# Mutating a minibinder against a Chitinophaga cupin domain-containing protein

The target is a cupin domain-containing protein from Chitinophaga.

Target sequence: MNKIYRIENGVVVPDGTTVYEIIGPIQSKLARLPIIDAESLAYGELDPGEKSHVHVHPIITHLTWVVSGTLTVGMKDAASNDMYYIEVKERETVLTQPGTFFQLINNSDKQCQVLYIVAPAFIFEVNEQGEVLYNDQIVLDLSWDQLRQQHWQIPELQDIAKITAAREASLQRLKQK

Starting binder: RSRYSEKQRVYITKSGRRAVVRLVEIDDDTAFLFVSYAKKDGTFVLRVIDVPADVSDEEVEALVDALVDA

Co-folded model of the target and the binder:
């Protein structure tokens, strides 16, 4: 069934930014809409000077498309000791693959507005008591200096299988209301 | 009701090493313990360990110590 999806509520995710799901497991559950697990779409805003925490996604692929303003992204690729910054301007997109440590930064004097496109769907499941039942982000609470000598190793197949099972358990809870 | 099931938390092992730890319940009897840490060679890894759903904080921390400090 095809439906109109609307931005209604913001959620602070573990990286410290506020995310407004447009299509995603949590918004679909709250709106009583079909859950789409192949991808998710969210809107984000970063005020002047705002920074996310440095974080990594073990599973999901993340694209950030700049709607307006300018975004700076600090990145450290999985196989590299080098970190770098890129500037992403209006109508440009940055891809962050699983295993990339990254940080979203607005170091300009204007609000930056973005769309996040994520595949498979981004999961941040919180119950009524405020407990996080599952999420796709790993926040290390480390500085870039502390990360210079670290790089991500692709998880072993048995660990990937358990992560996949945990994601499936979360999706089943969300589908069952 | 483990403090690690509420959200991910930083745990400092007995040897002083950092781990990001998260307990994810799967069913009434089983949970998965997610442990993210840097190995001694600087490789950052995620390990996932089966644990009983009623695992205590002390048991979680002992498992993390054993894994990370090995």
């Amino acid at each position: 069934m095809n439906k109109i999806y609307r931005i209604e509520n913001g959620v602070v995710v573990p990286d410290g930014t506020t995310v407004y799901e447009i299509i995603g497991p949590i918004q679909s559950k709250l709106a009583r809409l079909p859950i789409i697990d192949a991808e998710s779409l969210a809107y984000g805003e970063l005020d002047p000077g705002e920074k996310s925490h440095v974080h990594v996604h073990p599973i999901i692929t993340h694209l950030t498309w700049v709607v307006s303003g300018t975004l700076t992204v600090g990145m450290k690729d999985a196989a590299s000791n080098d970190m770098y910054y890129i500037e992403v301007k209006e109508r440009e997109t940055v891809l962050t693959q699983p295993g990339t440590f990254f940080q979203l930064i607005n170091n300009s004097d204007k609000q930056c507005q973005v769309l996040y496109i994520v595949a498979p769907a981004f999961i941040f499941e919180v119950n009524e008591q405020g407990e996080v039942l599952y999420n796709d982000q790993i926040v290390l609470d480390l500085s870039w200096d502390q990360l210079r000598q670290q790089h991500w190793q692709i998880p072993e197949l048995q660990d990937i299988a358990k992560i996949t099972a945990a994601r499936e358990a979360s999706l089943q809870r969300l589908k069952q209301k | 009701r483990s403090r690690y099931s509420e959200k991910q938390r930083v745990y400092i092992t007995k040897s002083g090493r950092r781990a990001v730890v998260r307990l994810v319940e799967i069913d009434d009897d089983t949970a998965f313990l997610f442990v993210s840490y840097a190995k001694k060679d600087g490789t950052f890894v995620l390990r996932v360990i089966d644990v009983p759903a009623d695992v205590s904080d002390e048991e979680v921390e002992a498992l993390v110590d054993a894994l990370v400090d090995a």

Every structure and binding outcome here is computed, not measured.

## Candidate 1

Problem: Do the binder mutations Glu6→Val and Phe44→Ala hurt or help binding?

Solution: They are predicted to hurt greatly. Binder loop residue Glu6 lies against target Glu131, while Phe44, on strand 4, nestles among target Phe101, Leu140 and Trp152. The candidate cannot be placed reliably. Alanine may leave a gap, but either mutation could be responsible.

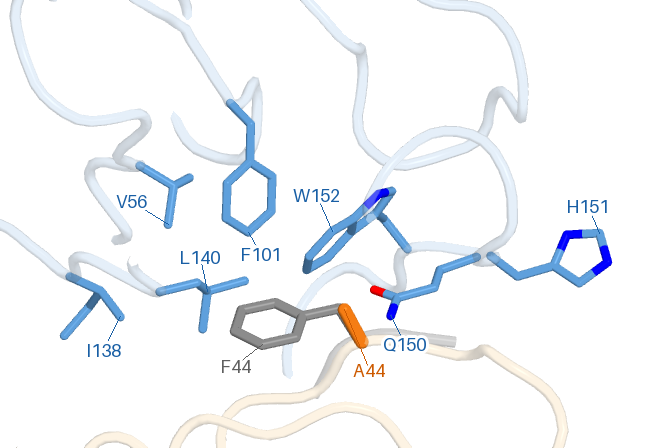
Phe44→Ala, with the old side chain gray, the new one orange, and target residues including Phe101, Leu140 and Trp152 blue. Throughout, dashed lines are the polar contacts of just the one model drawn; some don't hold up in repeat predictions, and the text doesn't count them.

## Candidate 2

Problem: Do Val24→Trp and Ile49→Phe favour or disfavour binding?

Solution: They strongly disfavour predicted binding. On strand 2, Val24 only grazes target Leu133, Tyr134 and Ala166; on strand 4, Ile49 brushes target Lys162. No dependable complex emerges, so light contact may not mean room for a ring.

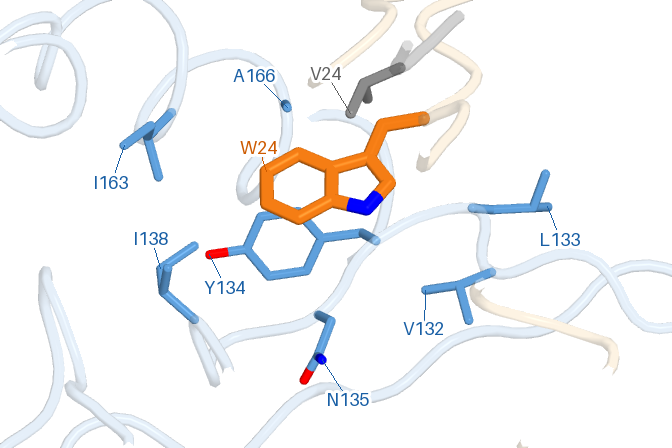
Val24→Trp beside target Leu133, Tyr134 and Ala166.

## Candidate 3

Problem: Do Gln8→Asp and Arg22→Tyr make a better or a worse binder?

Solution: A far worse one, by prediction. The binder's loop Gln8 and strand 2 Arg22 hydrogen-bond to the target backbone at Val139 and Val132, respectively. The new contacts are uncertain, but aspartate is shorter than glutamine and lacks its donor group, which could cost a bond.

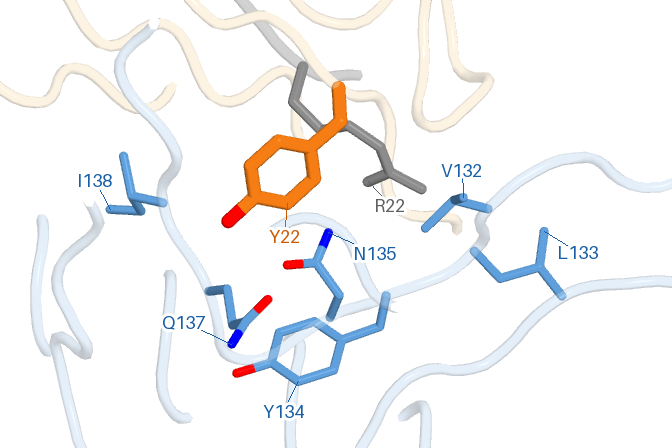
Arg22→Tyr beside target Val132, Leu133 and Tyr134.

## Candidate 4

Problem: Is binding hurt or helped by Arg18→Ala with Phe32→Gln?

Solution: Predicted binding is badly hurt. Arg18, on strand 2, hydrogen-bonds to the backbone of target Leu140 and Asp141 and rests against Leu142. Binder Phe32, on strand 3, leans on target Lys162. No clear placement results, plausibly because alanine loses arginine's donors and glutamine offers less nonpolar surface.

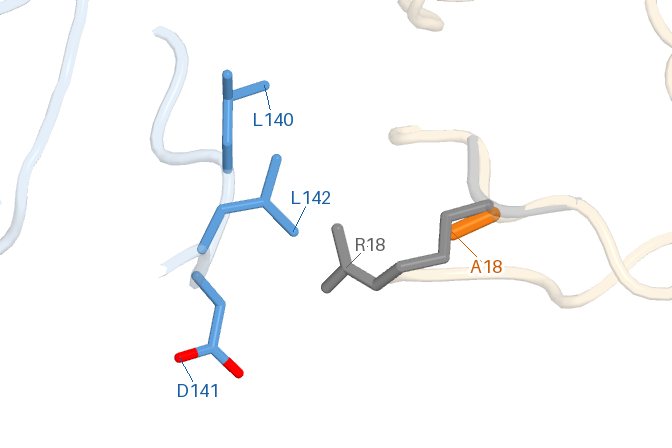
Arg18→Ala overlaid on the incumbent's pose, near target Leu140, Asp141 and Leu142.

## Candidate 5

Problem: Would Lys39→Glu and Val48→Met favour or disfavour binding?

Solution: They are expected to disfavour it sharply. Lys39, on strand 3, skims target Gln153. Val48, on strand 4, fits against target Asp159, Lys162 and Ile163, its backbone bonding to the first two. Longer methionine might crowd this spot, though the new arrangement is unresolved.

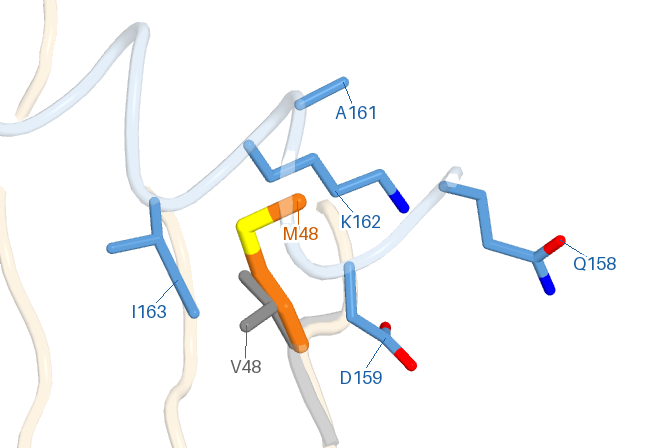
Val48→Met overlaid on the incumbent's pose, near target Asp159, Lys162 and Ile163.

## Candidate 6

Problem: Is the binder better or worse with Phe34→Gln and Gly42→Glu?

Solution: It is predicted to be much worse. Phe34, on strand 3, covers target Tyr134, Ile163 and Ala166, and Gly42, on strand 4, pairs backbones with target His151. No trustworthy fit is found. Glutamine may suit the nonpolar patch poorly, or glutamate may disturb the pairing.

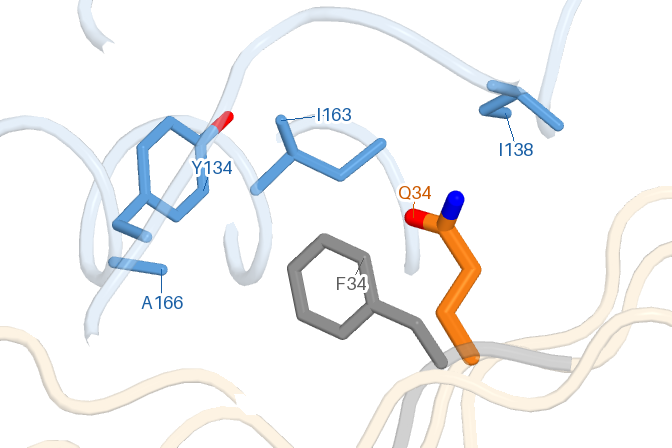
Phe34→Gln overlaid on the incumbent's pose, near target Tyr134, Ile163 and Ala166.

## Candidate 7

Problem: Will Arg18→Phe and Asp50→Glu hurt or help?

Solution: They hurt modelled binding. Phenylalanine cannot supply arginine's hydrogen bonds to target Leu140 and Asp141. Binder Asp50, on strand 4, forms a salt bridge with target Lys162; glutamate keeps the charge but adds length. With the geometry uncertain, either could matter.

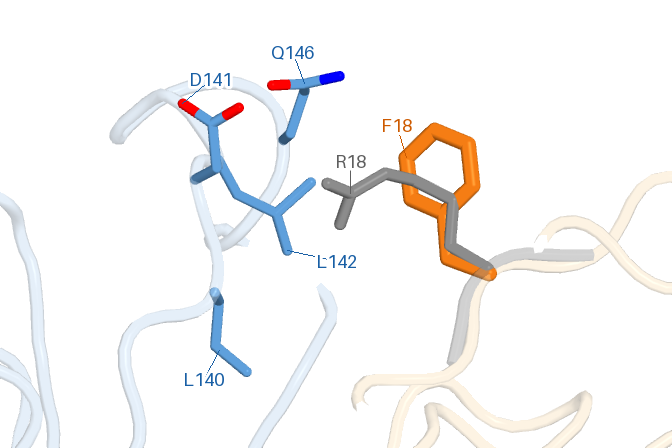
Arg18→Phe overlaid on the incumbent's pose, near target Leu140, Asp141 and Leu142.

## Candidate 8

Problem: Is binding favoured or disfavoured by Arg18→Pro and Gly42→Gln?

Solution: It is disfavoured in the prediction. Proline lacks the donors that reach target Leu140 and Asp141 and tends to disrupt strands, while glutamine might strain the pairing with target His151. No reliable structure separates these possibilities.

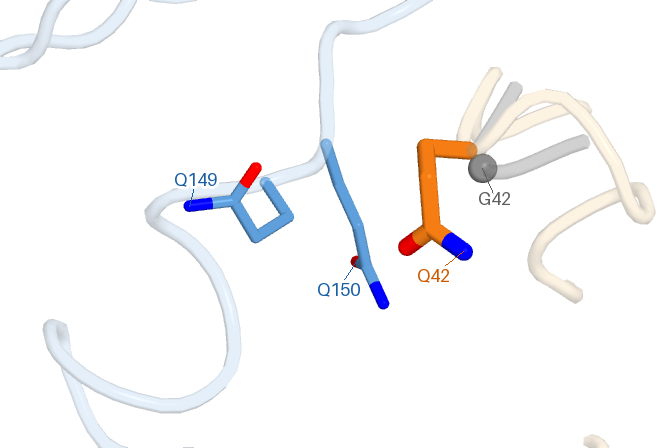
Gly42→Gln beside target Gln149 and Gln150.

## Candidate 9

Problem: Do Glu6→Gly and Arg22→Tyr give a better or a worse binder?

Solution: A better one, as computed, and both mutations pass into the new incumbent. Gly6 keeps the backbone bond to target Val132 while removing a negative charge near target Glu131. Tyr22 hydrogen-bonds to the target backbone at Val132, Leu133 and Tyr134, where arginine bonded only to Val132. Elsewhere, binder Gln8 gains a bond to target Gln137's backbone, and binder Phe34 loses contact with target Tyr134.

Relief of charge repulsion may contribute. Candidate 3 also carries Tyr22, so its companions evidently matter, but neither mutation is tested alone.

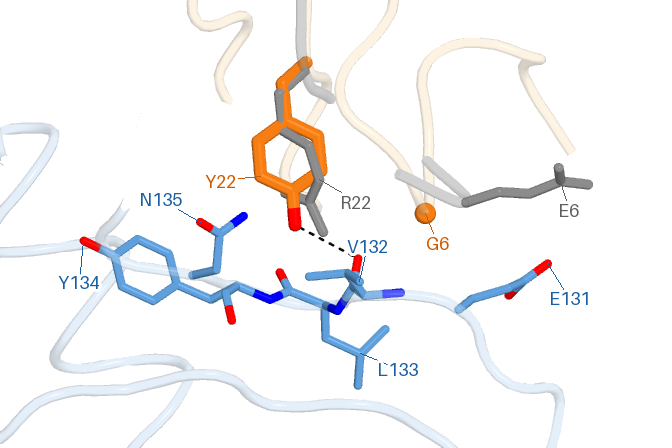
Arg22→Tyr and Glu6→Gly beside target Glu131 through Asn135.

## Candidate 10

Problem: Do Tyr22→Val and Gly42→Tyr hurt or help binding?

Solution: They hurt predicted binding severely. Valine cannot reproduce tyrosine's hydrogen bonds to target Val132, Leu133 and Tyr134, and a ring at binder position 42 may obstruct pairing with target His151. Where this candidate sits remains unclear.

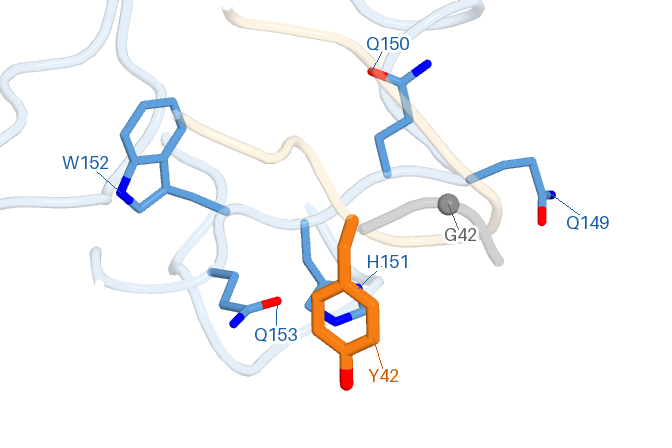
Gly42→Tyr overlaid on the incumbent's pose, near target Gln149 through Gln153.

## Candidate 11

Problem: Do Thr43→Lys and Phe44→Asn favour or disfavour binding?

Solution: They strongly favour predicted binding, and both join the incumbent. On strand 4, Lys43 lies against target His151 and Gln153, where threonine met only Gln153. Asn44 gives up contact with target Leu140 and Trp152, keeps Phe101 and the backbone bonds to His151 and Gln153, and adds a hydrogen bond to Gln150. Elsewhere, binder Glu25's backbone gains a bond to target Arg173, and binder Tyr22 loses its bond to target Val132.

Polar side chains may suit this glutamine-rich target loop, although the credit belongs to the pair.

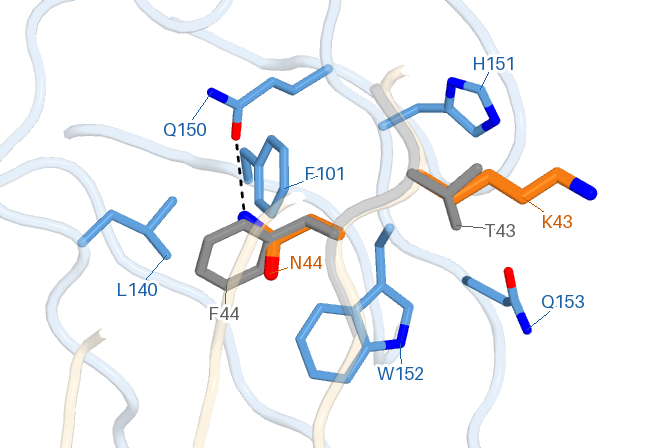
Phe44→Asn and Thr43→Lys beside target Phe101, Gln150, His151 and Gln153.

## Candidate 12

Problem: Would Val20→Phe and Gly42→Leu leave the binder better or worse?

Solution: Far worse, in the computation. Val20, on strand 2, only just reaches target Val139 and Leu140, while Gly42 pairs with target His151. Both replacements add bulk, so crowding may explain why no convincing complex forms.

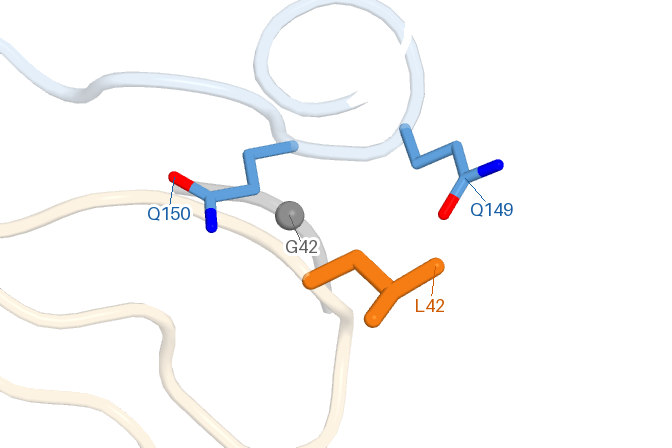
Gly42→Leu beside target Gln149 and Gln150.

## Candidate 13

Problem: Does combining Val45→Ser with Arg47→Met hurt or help?

Solution: It is expected to hurt greatly. On strand 4, Val45 rests on target Gln153 and Arg47 forms a salt bridge with target Asp159. The new placement is doubtful, but serine's smaller surface and methionine's lack of charge are plausible causes.

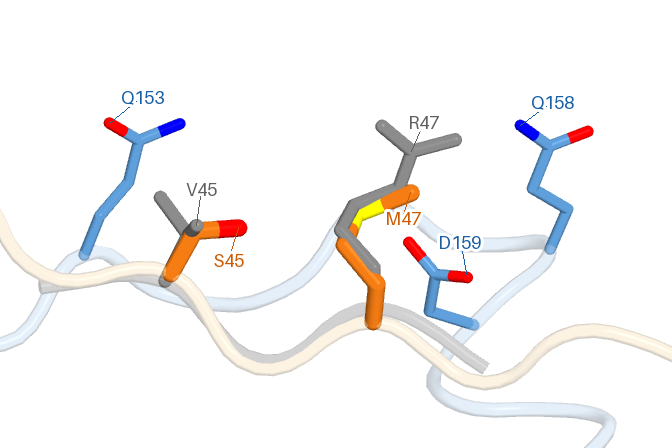
Val45→Ser and Arg47→Met overlaid on the incumbent's pose, near target Gln153, Gln158 and Asp159.

## Candidate 14

Problem: Will Val10→His and Val20→Gln favour or disfavour binding?

Solution: They heavily disfavour modelled binding. Val10, on strand 1, grazes target Asp141, as Val20 does target Val139 and Leu140. The candidate has no dependable placement, and such faint contacts do not explain the loss.

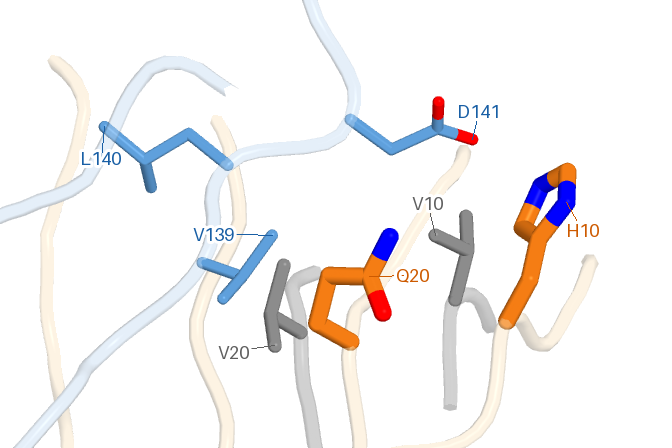
Val20→Gln and Val10→His beside target Val139, Leu140 and Asp141.

## Candidate 15

Problem: Do Ile26→Met and Lys43→Leu produce a better or a worse binder?

Solution: A much worse one, by prediction. On strand 2, Met26 extends isoleucine's contact with target Ala166 to Ala165 and Ala169. Leu43 still meets target His151 and Gln153. Binder Tyr22 regains its bond to target Val132 and binder Asn44 touches target Trp152, but binder Glu25 loses its bond to target Arg173. That loss or the missing lysine charge might matter, yet the contacts do not readily explain so large a drop.

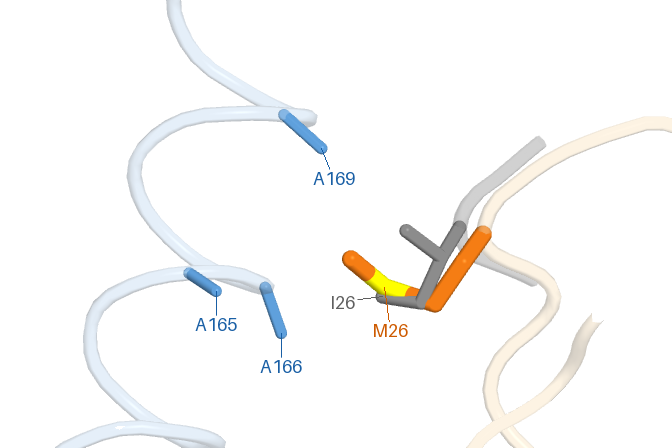
Ile26→Met beside target Ala165, Ala166 and Ala169.

## What the predictions favour

Candidate 11 ranks highest, far above the start in predicted binding, and carries Glu6→Gly, Arg22→Tyr, Thr43→Lys and Phe44→Asn.

Final binder: RSRYSGKQRVYITKSGRRAVVYLVEIDDDTAFLFVSYAKKDGKNVLRVIDVPADVSDEEVEALVDALVDA

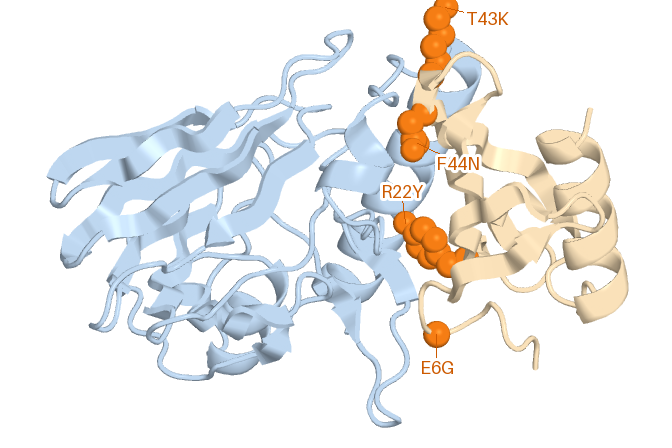
The final complex, with the target pale blue, the binder pale orange and side chains that differ from the start as orange spheres.

The predictions favour a binder whose strand 4 pairs backbones with target His151 and Gln153, with glycine at 42, lysine at 43 and asparagine at 44. Nonpolar binder residues Ile26, Phe32, Phe34, Leu46 and Val48 cover the target helix around Lys162, Ile163 and Ala166, while binder Arg47 and Asp50 complement target Asp159 and Lys162.

Along the target backbone from Val132 to Asp141, they favour hydrogen-bonding side chains such as binder Gln8 and Arg18, together with the pairing of uncharged Gly6 and Tyr22.

They discourage replacing binder Gly42 or Arg18, enlarging the valines at 10, 20, 24 and 48, and removing the positive charge at 43 or 47. Because every candidate changes two residues, these cautions about single positions remain inferences.